Engineer: The target is an acyl carrier protein from Streptomyces: MEQNEILENILEFLAKMPGWRGEVTADTQVLDTGQLDSLGIITLMSYIEDSLKVSIPESEFRFERFSTPRSIADLVQENSDGPVVA

The starting binder is a nanobody, numbered sequentially along its chain: QVQLVESGGGLVQTGGSLRLSCAASGRTSSILIMGWFRQAPGKEREFVSSIIIRIGLTFYANSVKGRFTISRDNAKNTVYLQMNSLKAEDTAVYYCAAQAGPPGSGRYSQQAEYWGQGTQVTVSS

Co-folded model of the target and the binder:
Amino acid sequence: MEQNEILENILEFLAKMPGWRGEVTADTQVLDTGQLDSLGIITLMSYIEDSLKVSIPESEFRFERFSTPRSIADLVQENSDGPVVA
Amino acid sequence: QVQLVESGGGLVQTGGSLRLSCAASGRTSSILIMGWFRQAPGKEREFVSSIIIRIGLTFYANSVKGRFTISRDNAKNTVYLQMNSLKAEDTAVYYCAAQAGPPGSGRYSQQAEYWGQGTQVTVSS
């Protein structure tokens, strides 16, 4: 999945998330503004794993990786081409 | 299925510190998020801090950032709230909360929610 496609999926998902407020673009500081909280992160992680079929290692879940939809999409892309578990 | 027990509340002077503990028991392996909320008399319950148990990612209300620290001890199924530089407006009943179990069709939000009984924190000058 290409980064732009991932980004579009993330943006659409965030905008439709229950209780979401405000506009969201690729560079919106979603953590600093509080638009994305702990429940939002869990909901997003479920979407990434269940819908986008990408598994992200726990070591890569850092606060700064979730700062914007672009950084989230980068994180997803980096792990969509990761090593195949044998 | 999950029980939460808070401890560590009490009376403290402004500028002081307290550490709250929340021990979880029961189906603790299903817990996704643990956190703290507080409610002052006549006010609505408000978010204070939370931690995603699996990955250790922490969140704070703006009013407590830099003063409060949430941490976890997964071996004891316990989270802590270190409260420093306490102010009068921090006076409240502090509730531990947990989000457990797999999400239903409504995603993670409110699918399984457990609350402790609360512990009183009183900050006096």

Analyst: Every structure and every effect on binding described here is computed, not measured in an experiment.

Engineer: The first mutant takes binder Leu57 to Phe in CDR2. The leucine rests against target Ile41 and Phe63. What happens?

Analyst: The predicted effect is strongly positive, and this becomes the parent sequence. The pose shifts, with Phe57 keeping those partners and adding target Phe61, Arg62 and Phe66. Binder Phe59 also reaches target Phe63. The ring probably fills this aromatic patch better than leucine does.

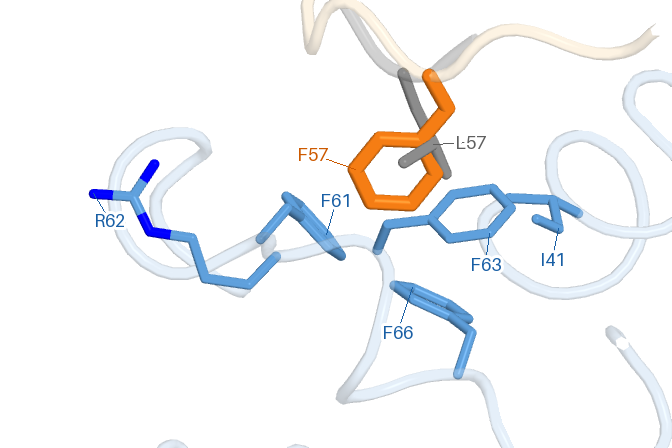
Binder Leu57 to Phe, with the old side chain in gray, the new one in orange, and target Ile41, Phe61, Arg62, Phe63 and Phe66 in blue. Only one of the repeated predictions is pictured each time, with dashes for its possible hydrogen bonds; only those that persist from model to model count as bonds in the text.

Engineer: In CDR3, binder Arg107 forms salt bridges with target Glu49 and Glu58 and a hydrogen bond to the backbone of target Ile56. What about Arg107 to Asn?

Analyst: It has a negative predicted effect, so arginine stays. Asparagine makes no lasting contact, presumably because a short, neutral side chain can neither reach the glutamates nor complement their charge.

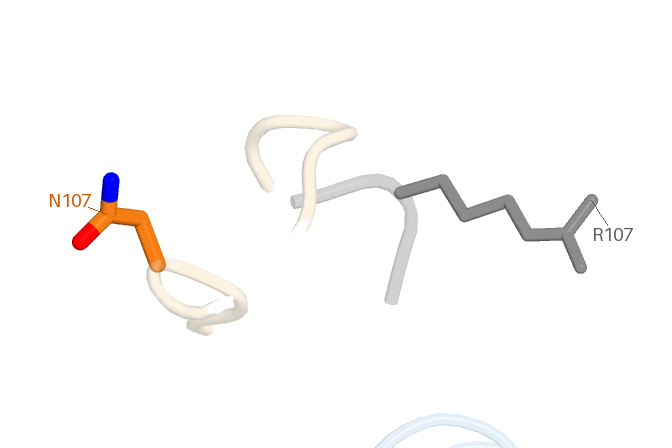
Binder Arg107 to Asn, with the old binder laid onto the new pose.

Engineer: Next come binder Leu32 to Met in CDR1, Phe59 to Trp in CDR2 and Tyr108 to Gly in CDR3. Leu32 contacts target Ile42, and Phe59 covers target Asp37, Ser38, Ile41 and Phe63. Tyr108 lies against target Met45 and Ser46 and hydrogen-bonds to Glu58.

Analyst: Together their predicted effect is strongly negative, and none is kept. In a shifted pose, Met32 and Trp59 retain the old partners, and Trp59 adds a hydrogen bond to the backbone of target Leu36. Gly108 has no steady contact. Losing the ring there may matter, but this mutant cannot separate the causes.

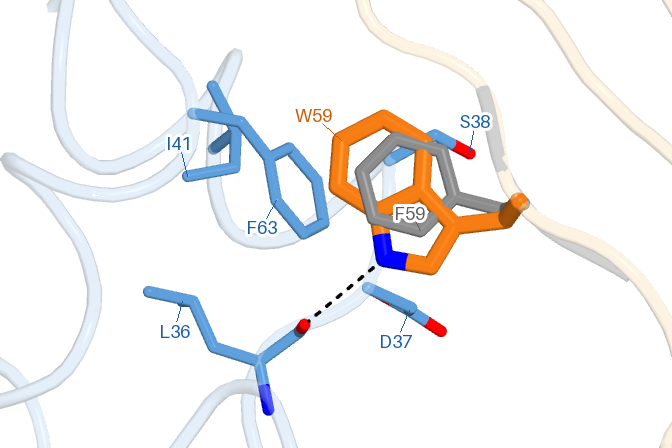
Binder Phe59 to Trp beside target Leu36, Asp37, Ser38, Ile41 and Phe63.

Engineer: Take that same tyrosine, by target Met45, Ser46 and Glu58. What does binder Tyr108 to Phe do?

Analyst: The predicted effect is positive, and Phe108 joins the parent sequence. The pose moves, and the residue trades its old contacts for a hydrogen bond from its backbone to target Asp37. Binder Ser105 meets target Pro18, and binder Arg107 now hydrogen-bonds to the backbones of target Gly34 and Gln35. Removing the hydroxyl seems to let CDR3 settle against the target's loops.

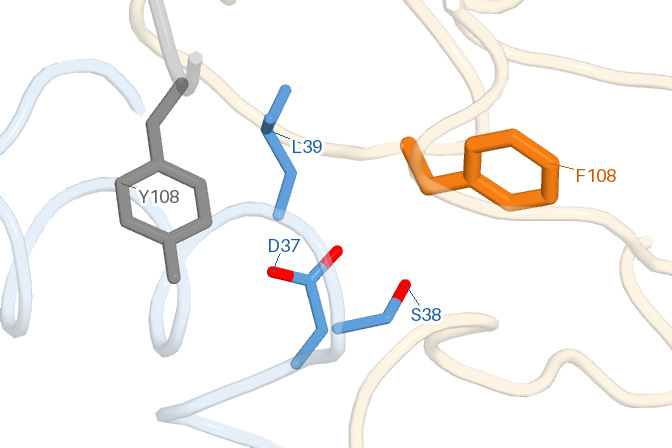
Binder Tyr108 to Phe near target Asp37, Ser38 and Leu39, with the old binder laid onto the new pose.

Engineer: Binder Thr58, in CDR2, only grazes target Phe63. How does Thr58 to Pro fare?

Analyst: The predicted effect is large and negative, so threonine remains. Proline has no steady contact. Binder Phe57 loses target Ile41 while gaining Leu31, and binder Phe59 loses target Phe63. Proline restricts the backbone and removes its amide hydrogen, which may misplace the rings on either side.

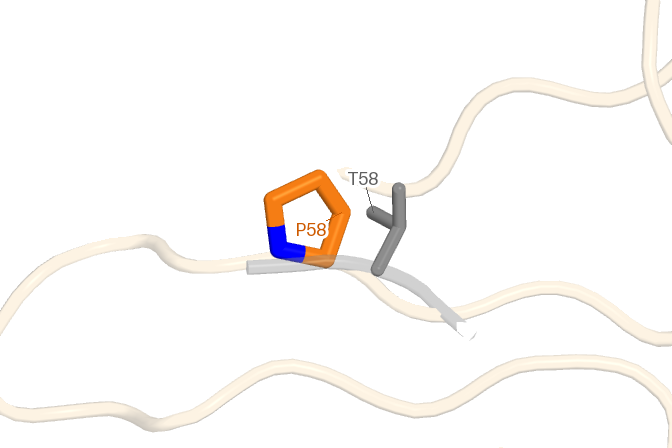
Binder Thr58 to Pro, with no target residue close enough to be drawn.

Engineer: And binder Phe59 to Asn, where the ring lies across target Asp37, Ser38, Ile41 and Phe63?

Analyst: That has a strongly negative predicted effect and is dropped. The binder can no longer be placed reliably, so there are no new contacts to interpret. A small polar amide probably cannot replace the ring's broad packing surface.

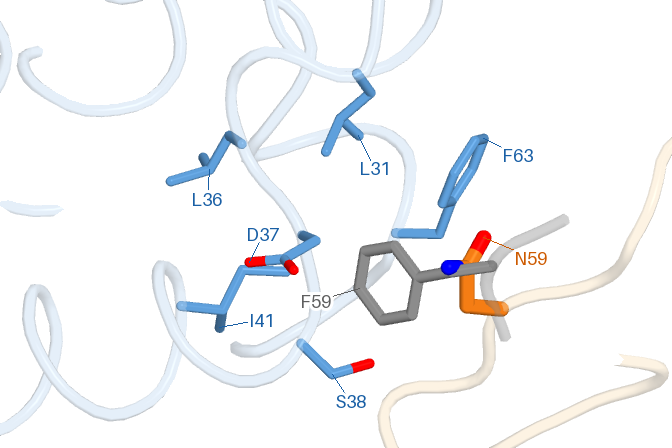
Binder Phe59 to Asn with target Leu31, Leu36, Asp37, Ser38, Ile41 and Phe63.

Engineer: Another mutant combines binder Ile55 to Met and Thr58 to Pro in CDR2 with Pro102 to Ile in CDR3. Ile55 contacts target Met45 and Phe61, Thr58 brushes target Phe63, and Pro102 has no regular partner.

Analyst: The predicted effect is negative, and the parent sequence stands. Met55 adds target Ile41, Ile102 reaches target Ile42, and Pro58 still brushes target Phe63. The setback is smaller than with Thr58 to Pro alone, so the added packing may compensate in part, though neither companion mutation can be singled out.

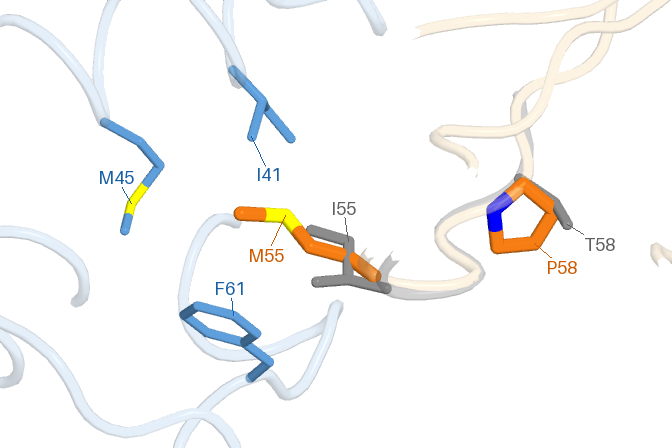
Binder Ile55 to Met and Thr58 to Pro with target Ile41, Met45 and Phe61.

Engineer: In CDR3, binder Gly106 lightly touches target Pro18, Asp37, Leu39 and Gly40. What comes of Gly106 to Ala?

Analyst: A strongly negative predicted effect, so glycine stays. Alanine keeps only a faint contact with target Leu39, although binder Pro103 gains target Thr43. The loop may have no room for a methyl group, or may need backbone angles that favor glycine.

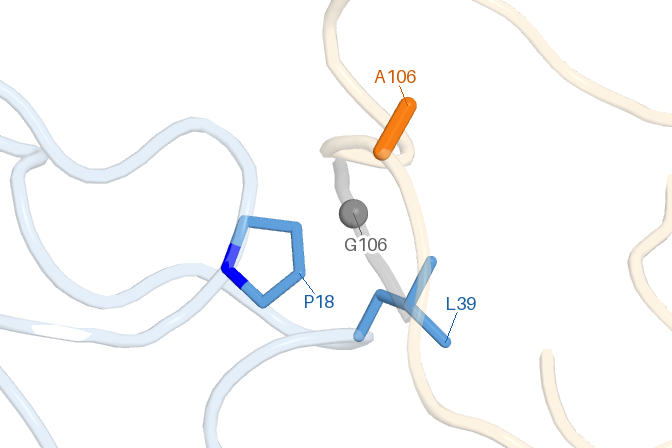
Binder Gly106 to Ala near target Pro18 and Leu39.

Engineer: The next mutant combines binder Phe57 to Pro, Phe59 to Ile and Gly106 to Phe. Phe57 contacts target Ile41, Phe61, Arg62, Phe63 and Phe66. Binder Phe59 covers target Asp37, Ser38, Ile41 and Phe63, and Gly106 skims target Pro18, Asp37, Leu39 and Gly40.

Analyst: The predicted effect is strongly negative, and all three mutations are discarded. No dependable pose emerges. Lost aromatic packing and a crowded CDR3 are both plausible causes.

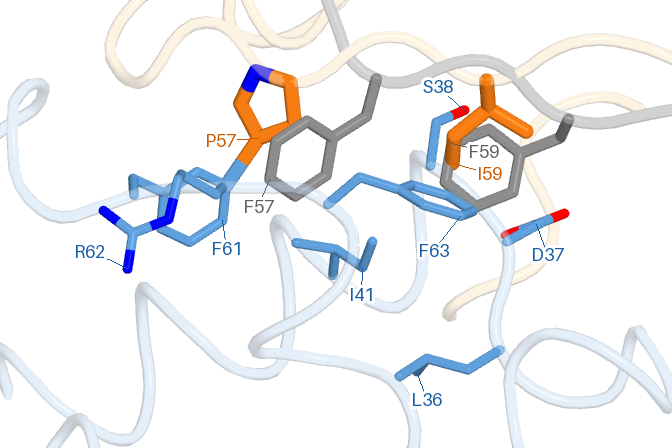
Binder Phe59 to Ile and Phe57 to Pro with target Leu36, Asp37, Ser38, Ile41, Phe61, Arg62 and Phe63.

Engineer: What about binder Leu32 to Met by itself? The leucine now just skims target Ile42.

Analyst: Its predicted effect is negative, and leucine is retained. Methionine sits more fully against target Ile42, and the backbone of binder Gly104 gains a hydrogen bond to target Thr43. These contacts do not explain the result.

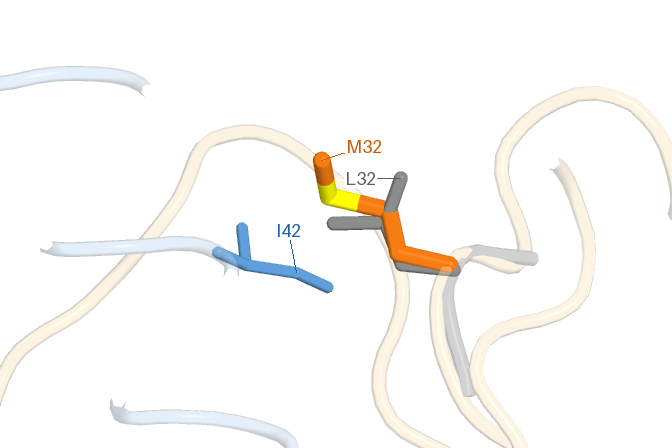
Binder Leu32 to Met beside target Ile42.

Engineer: Now for binder Ser50 to Arg and Ile55 to Thr in CDR2, with Gly104 to Pro in CDR3. Ser50 hydrogen-bonds to target Ser38, Ile55 contacts target Met45 and Phe61, and Gly104 grazes target Leu39 and Thr43.

Analyst: Their predicted effect is strongly negative, and none carries forward. The binder's placement becomes uncertain. Arginine may be too large for the space by target Ser38, but the other mutations could contribute.

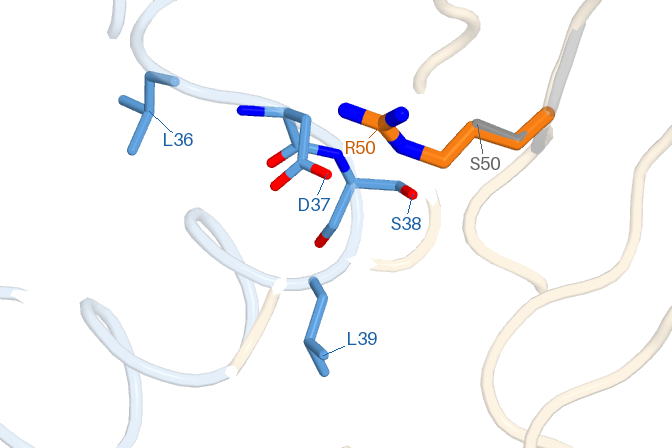
Binder Ser50 to Arg, laid onto the earlier pose, with target Leu36, Asp37, Ser38 and Leu39.

Engineer: Binder Ile52, in CDR2, sits against target Ser38, Ile41 and Ile42. What does Ile52 to Val do?

Analyst: The predicted effect is negative, so isoleucine stays. Both Val52 and binder Phe59 lose target Ile41, although binder Arg54 gains a salt bridge with target Glu49. Isoleucine's extra carbon appears to complete the hydrophobic packing.

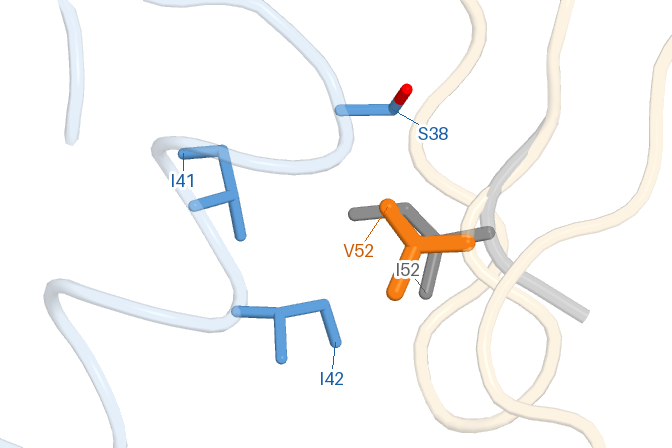
Binder Ile52 to Val with target Ser38, Ile41 and Ile42.

Engineer: What if binder Ile52 to Val comes with Ile55 to Met and Arg107 to Ser? The isoleucines have the partners just described, while Arg107 lies against target Asp37 and bonds to the Gly34 and Gln35 backbones.

Analyst: The predicted effect is again negative, and the set is dropped. Val52 loses target Ile41, Met55 adds target Ile41 and Phe66, and Ser107 merely brushes target Asp37 and Leu39. Binder Arg54 swaps target Glu58 for Glu49 and gains Phe61. Binder Phe59 loses target Ile41, and binder Phe108 its bond to target Asp37. The losses probably outweigh the new packing.

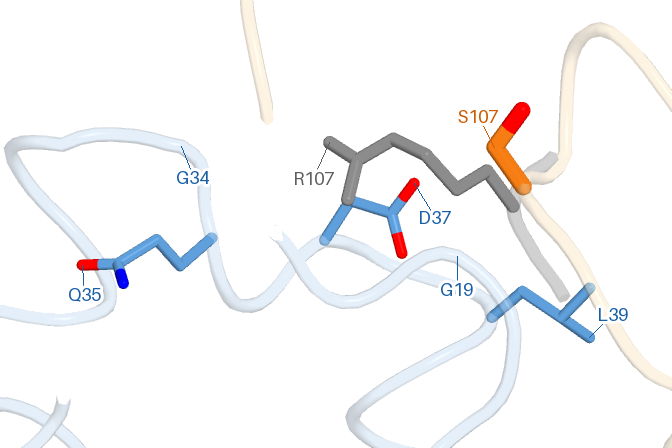
Binder Arg107 to Ser with target Gly19, Gly34, Gln35, Asp37 and Leu39.

Engineer: Consider binder Leu32 to Met, Phe57 to Leu and Phe59 to Trp. Leu32 skims target Ile42, Phe57 occupies the aromatic patch, and Phe59 covers target Asp37, Ser38, Ile41 and Phe63.

Analyst: A large negative predicted effect leaves the parent sequence as it is. Met32 rests on target Ile42, but Leu57 holds only target Phe63. Trp59 gains target Leu31 and a hydrogen bond to the Leu36 backbone while losing Phe63. The drop exceeds that of Leu32 to Met alone, suggesting a cost from altering the pair of rings.

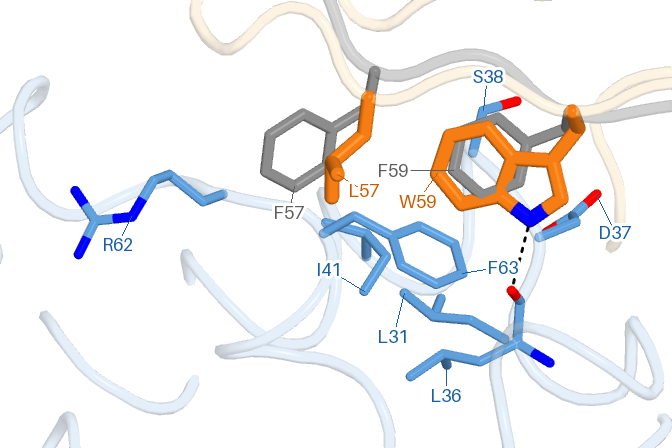
Binder Phe59 to Trp and Phe57 to Leu with target Leu31, Leu36, Asp37, Ser38, Ile41, Arg62 and Phe63.

Engineer: In CDR3, how about binder Gln99 to Leu, Pro103 to Asn and Ser105 to Gly? Gln99 has no steady partner, Pro103 contacts target Ile42, and Ser105 contacts target Pro18.

Analyst: The predicted effect is positive, and all three enter the parent sequence. Leu99 settles against target Leu39, which Asn103 grazes, while Gly105 lightly touches target Leu39 and Thr43. The leucine pairing and a more flexible loop may both help, but their shares are unknown.

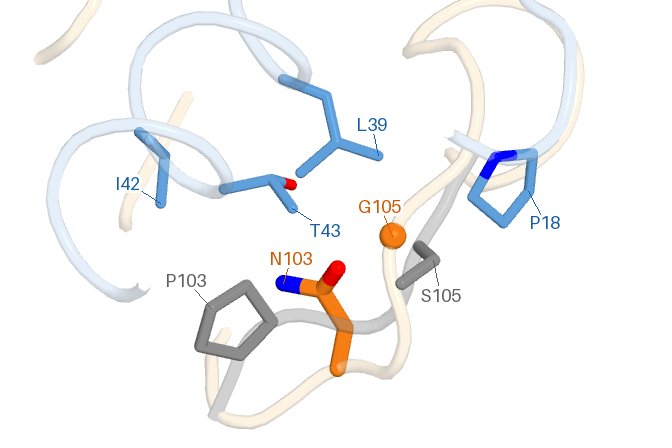
Binder Ser105 to Gly and Pro103 to Asn with target Pro18, Leu39, Ile42 and Thr43.

Engineer: And binder Leu99 to Asn, at that contact with target Leu39?

Analyst: Its predicted effect is negative, so leucine remains. Asparagine scarcely reaches target Leu39, though binder Gly106 gains a backbone-to-backbone hydrogen bond with target Pro18. The outcome suggests that hydrophobic packing at position 99 is useful.

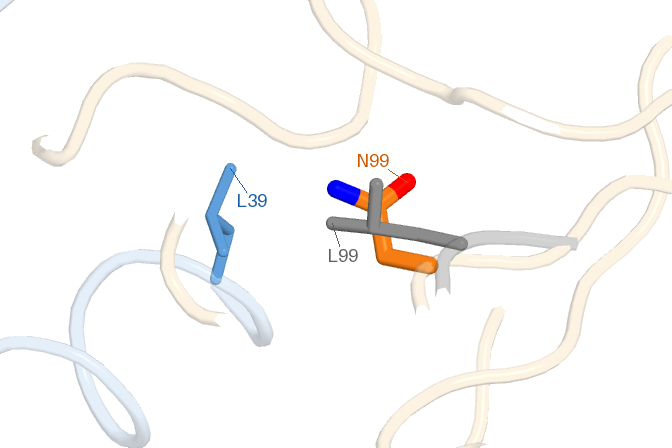
Binder Leu99 to Asn beside target Leu39.

Engineer: What happens with binder Ser50 to Tyr, where serine hydrogen-bonds to target Ser38?

Analyst: The predicted effect is strongly negative, and serine is kept. The complex has no trustworthy pose. As in the mutant containing arginine here, a bulky side chain probably does not fit.

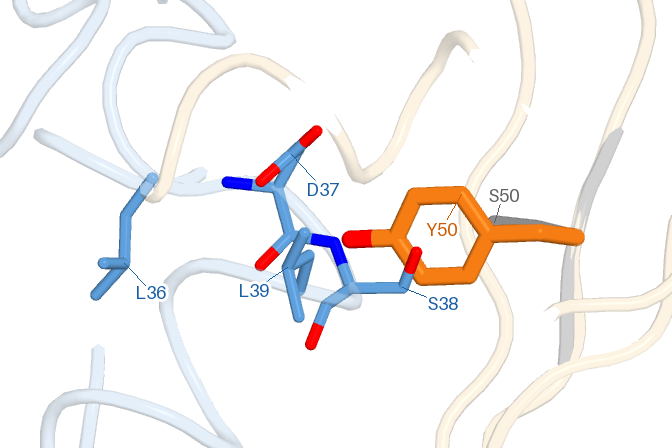
Binder Ser50 to Tyr, laid onto the earlier pose, with target Leu36, Asp37, Ser38 and Leu39.

Engineer: Binder Phe57 contacts target Ile41, Phe61, Arg62, Phe63 and Phe66. How does Phe57 to Leu fare alone?

Analyst: It has a negative predicted effect, so the ring stays. Leucine keeps only target Ile41 and Phe63. Binder Ile55 also loses target Met45, and binder Phe59 loses target Phe63. The ring seems both to fill the patch and to support its neighbors.

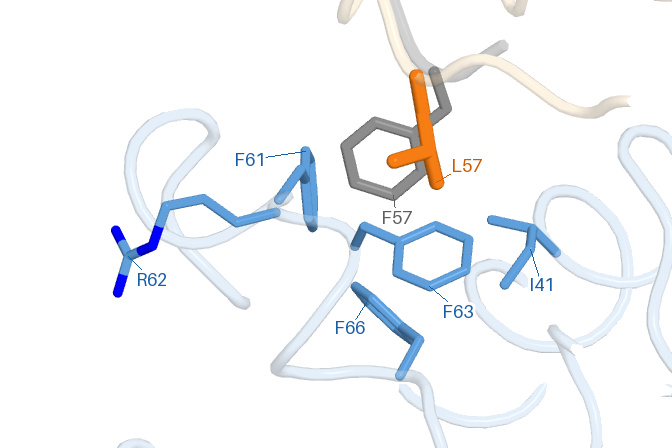
Binder Phe57 to Leu with target Ile41, Phe61, Arg62, Phe63 and Phe66.

Engineer: What of binder Gly106 to Ile, where glycine brushes target Pro18, Asp37, Leu39 and Gly40?

Analyst: The predicted effect is strongly negative, and glycine remains. Isoleucine only grazes target Leu39. Binder Leu99 loses that residue, and binder Arg107 loses target Gly19 and its bond to the Gly34 backbone. As with alanine, a side chain here appears to disrupt the loop's close fit.

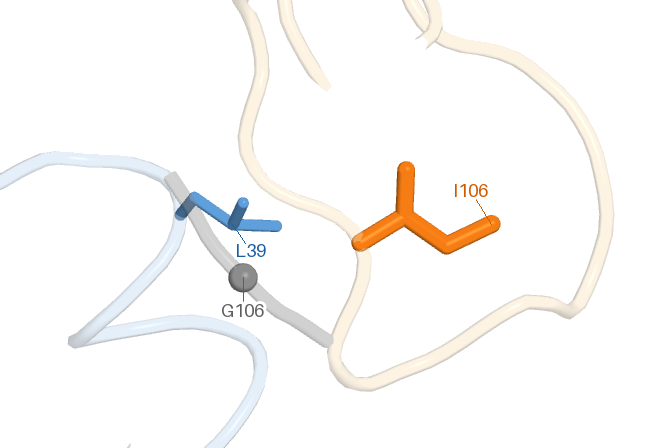
Binder Gly106 to Ile near target Leu39, with the old binder laid onto the new pose.

Engineer: Which design is best overall?

Analyst: The binder carrying Leu57 to Phe, Gln99 to Leu, Pro103 to Asn, Ser105 to Gly and Tyr108 to Phe. Relative to the start, the predicted effect is strongly positive, and the interface is modelled with confidence. Its sequence is: QVQLVESGGGLVQTGGSLRLSCAASGRTSSILIMGWFRQAPGKEREFVSSIIIRIGFTFYANSVKGRFTISRDNAKNTVYLQMNSLKAEDTAVYYCAALAGPNGGGRFSQQAEYWGQGTQVTVSS

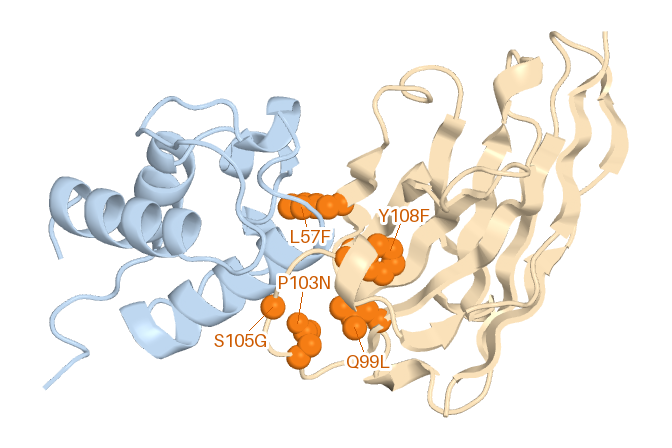
The whole final complex, with the target pale blue, the binder pale orange and side chains that differ from the start as orange spheres.

Engineer: So what does this target want from a binder?

Analyst: In CDR2, the predictions favor phenylalanines at 57 and 59, covering the target's surface around Ile41 and Phe63. They are supported by binder Ile52 against target Ser38, Ile41 and Ile42, and by a small binder Ser50 hydrogen-bonded to target Ser38. Binder Ile55 meets target Met45. Binder Ile33, in CDR1, rests on target Ser38, Leu39 and Ile42, and binder Arg54 pairs with target Glu58, though neither is mutated here.

In CDR3, the predictions favor a hydrophobic Leu99, which joins binder Gln111 on target Leu39, and glycine at 106. They also favor a long Arg107 reaching the backbones of target Gly34 and Gln35, despite the like charge of target Arg21 nearby, and phenylalanine over tyrosine at 108.

They disfavor bulk at binder position 50, side chains at 106, proline at 58, methionine at 32, and smaller or polar replacements for the hydrophobic residues at 52, 57, 59 and 99.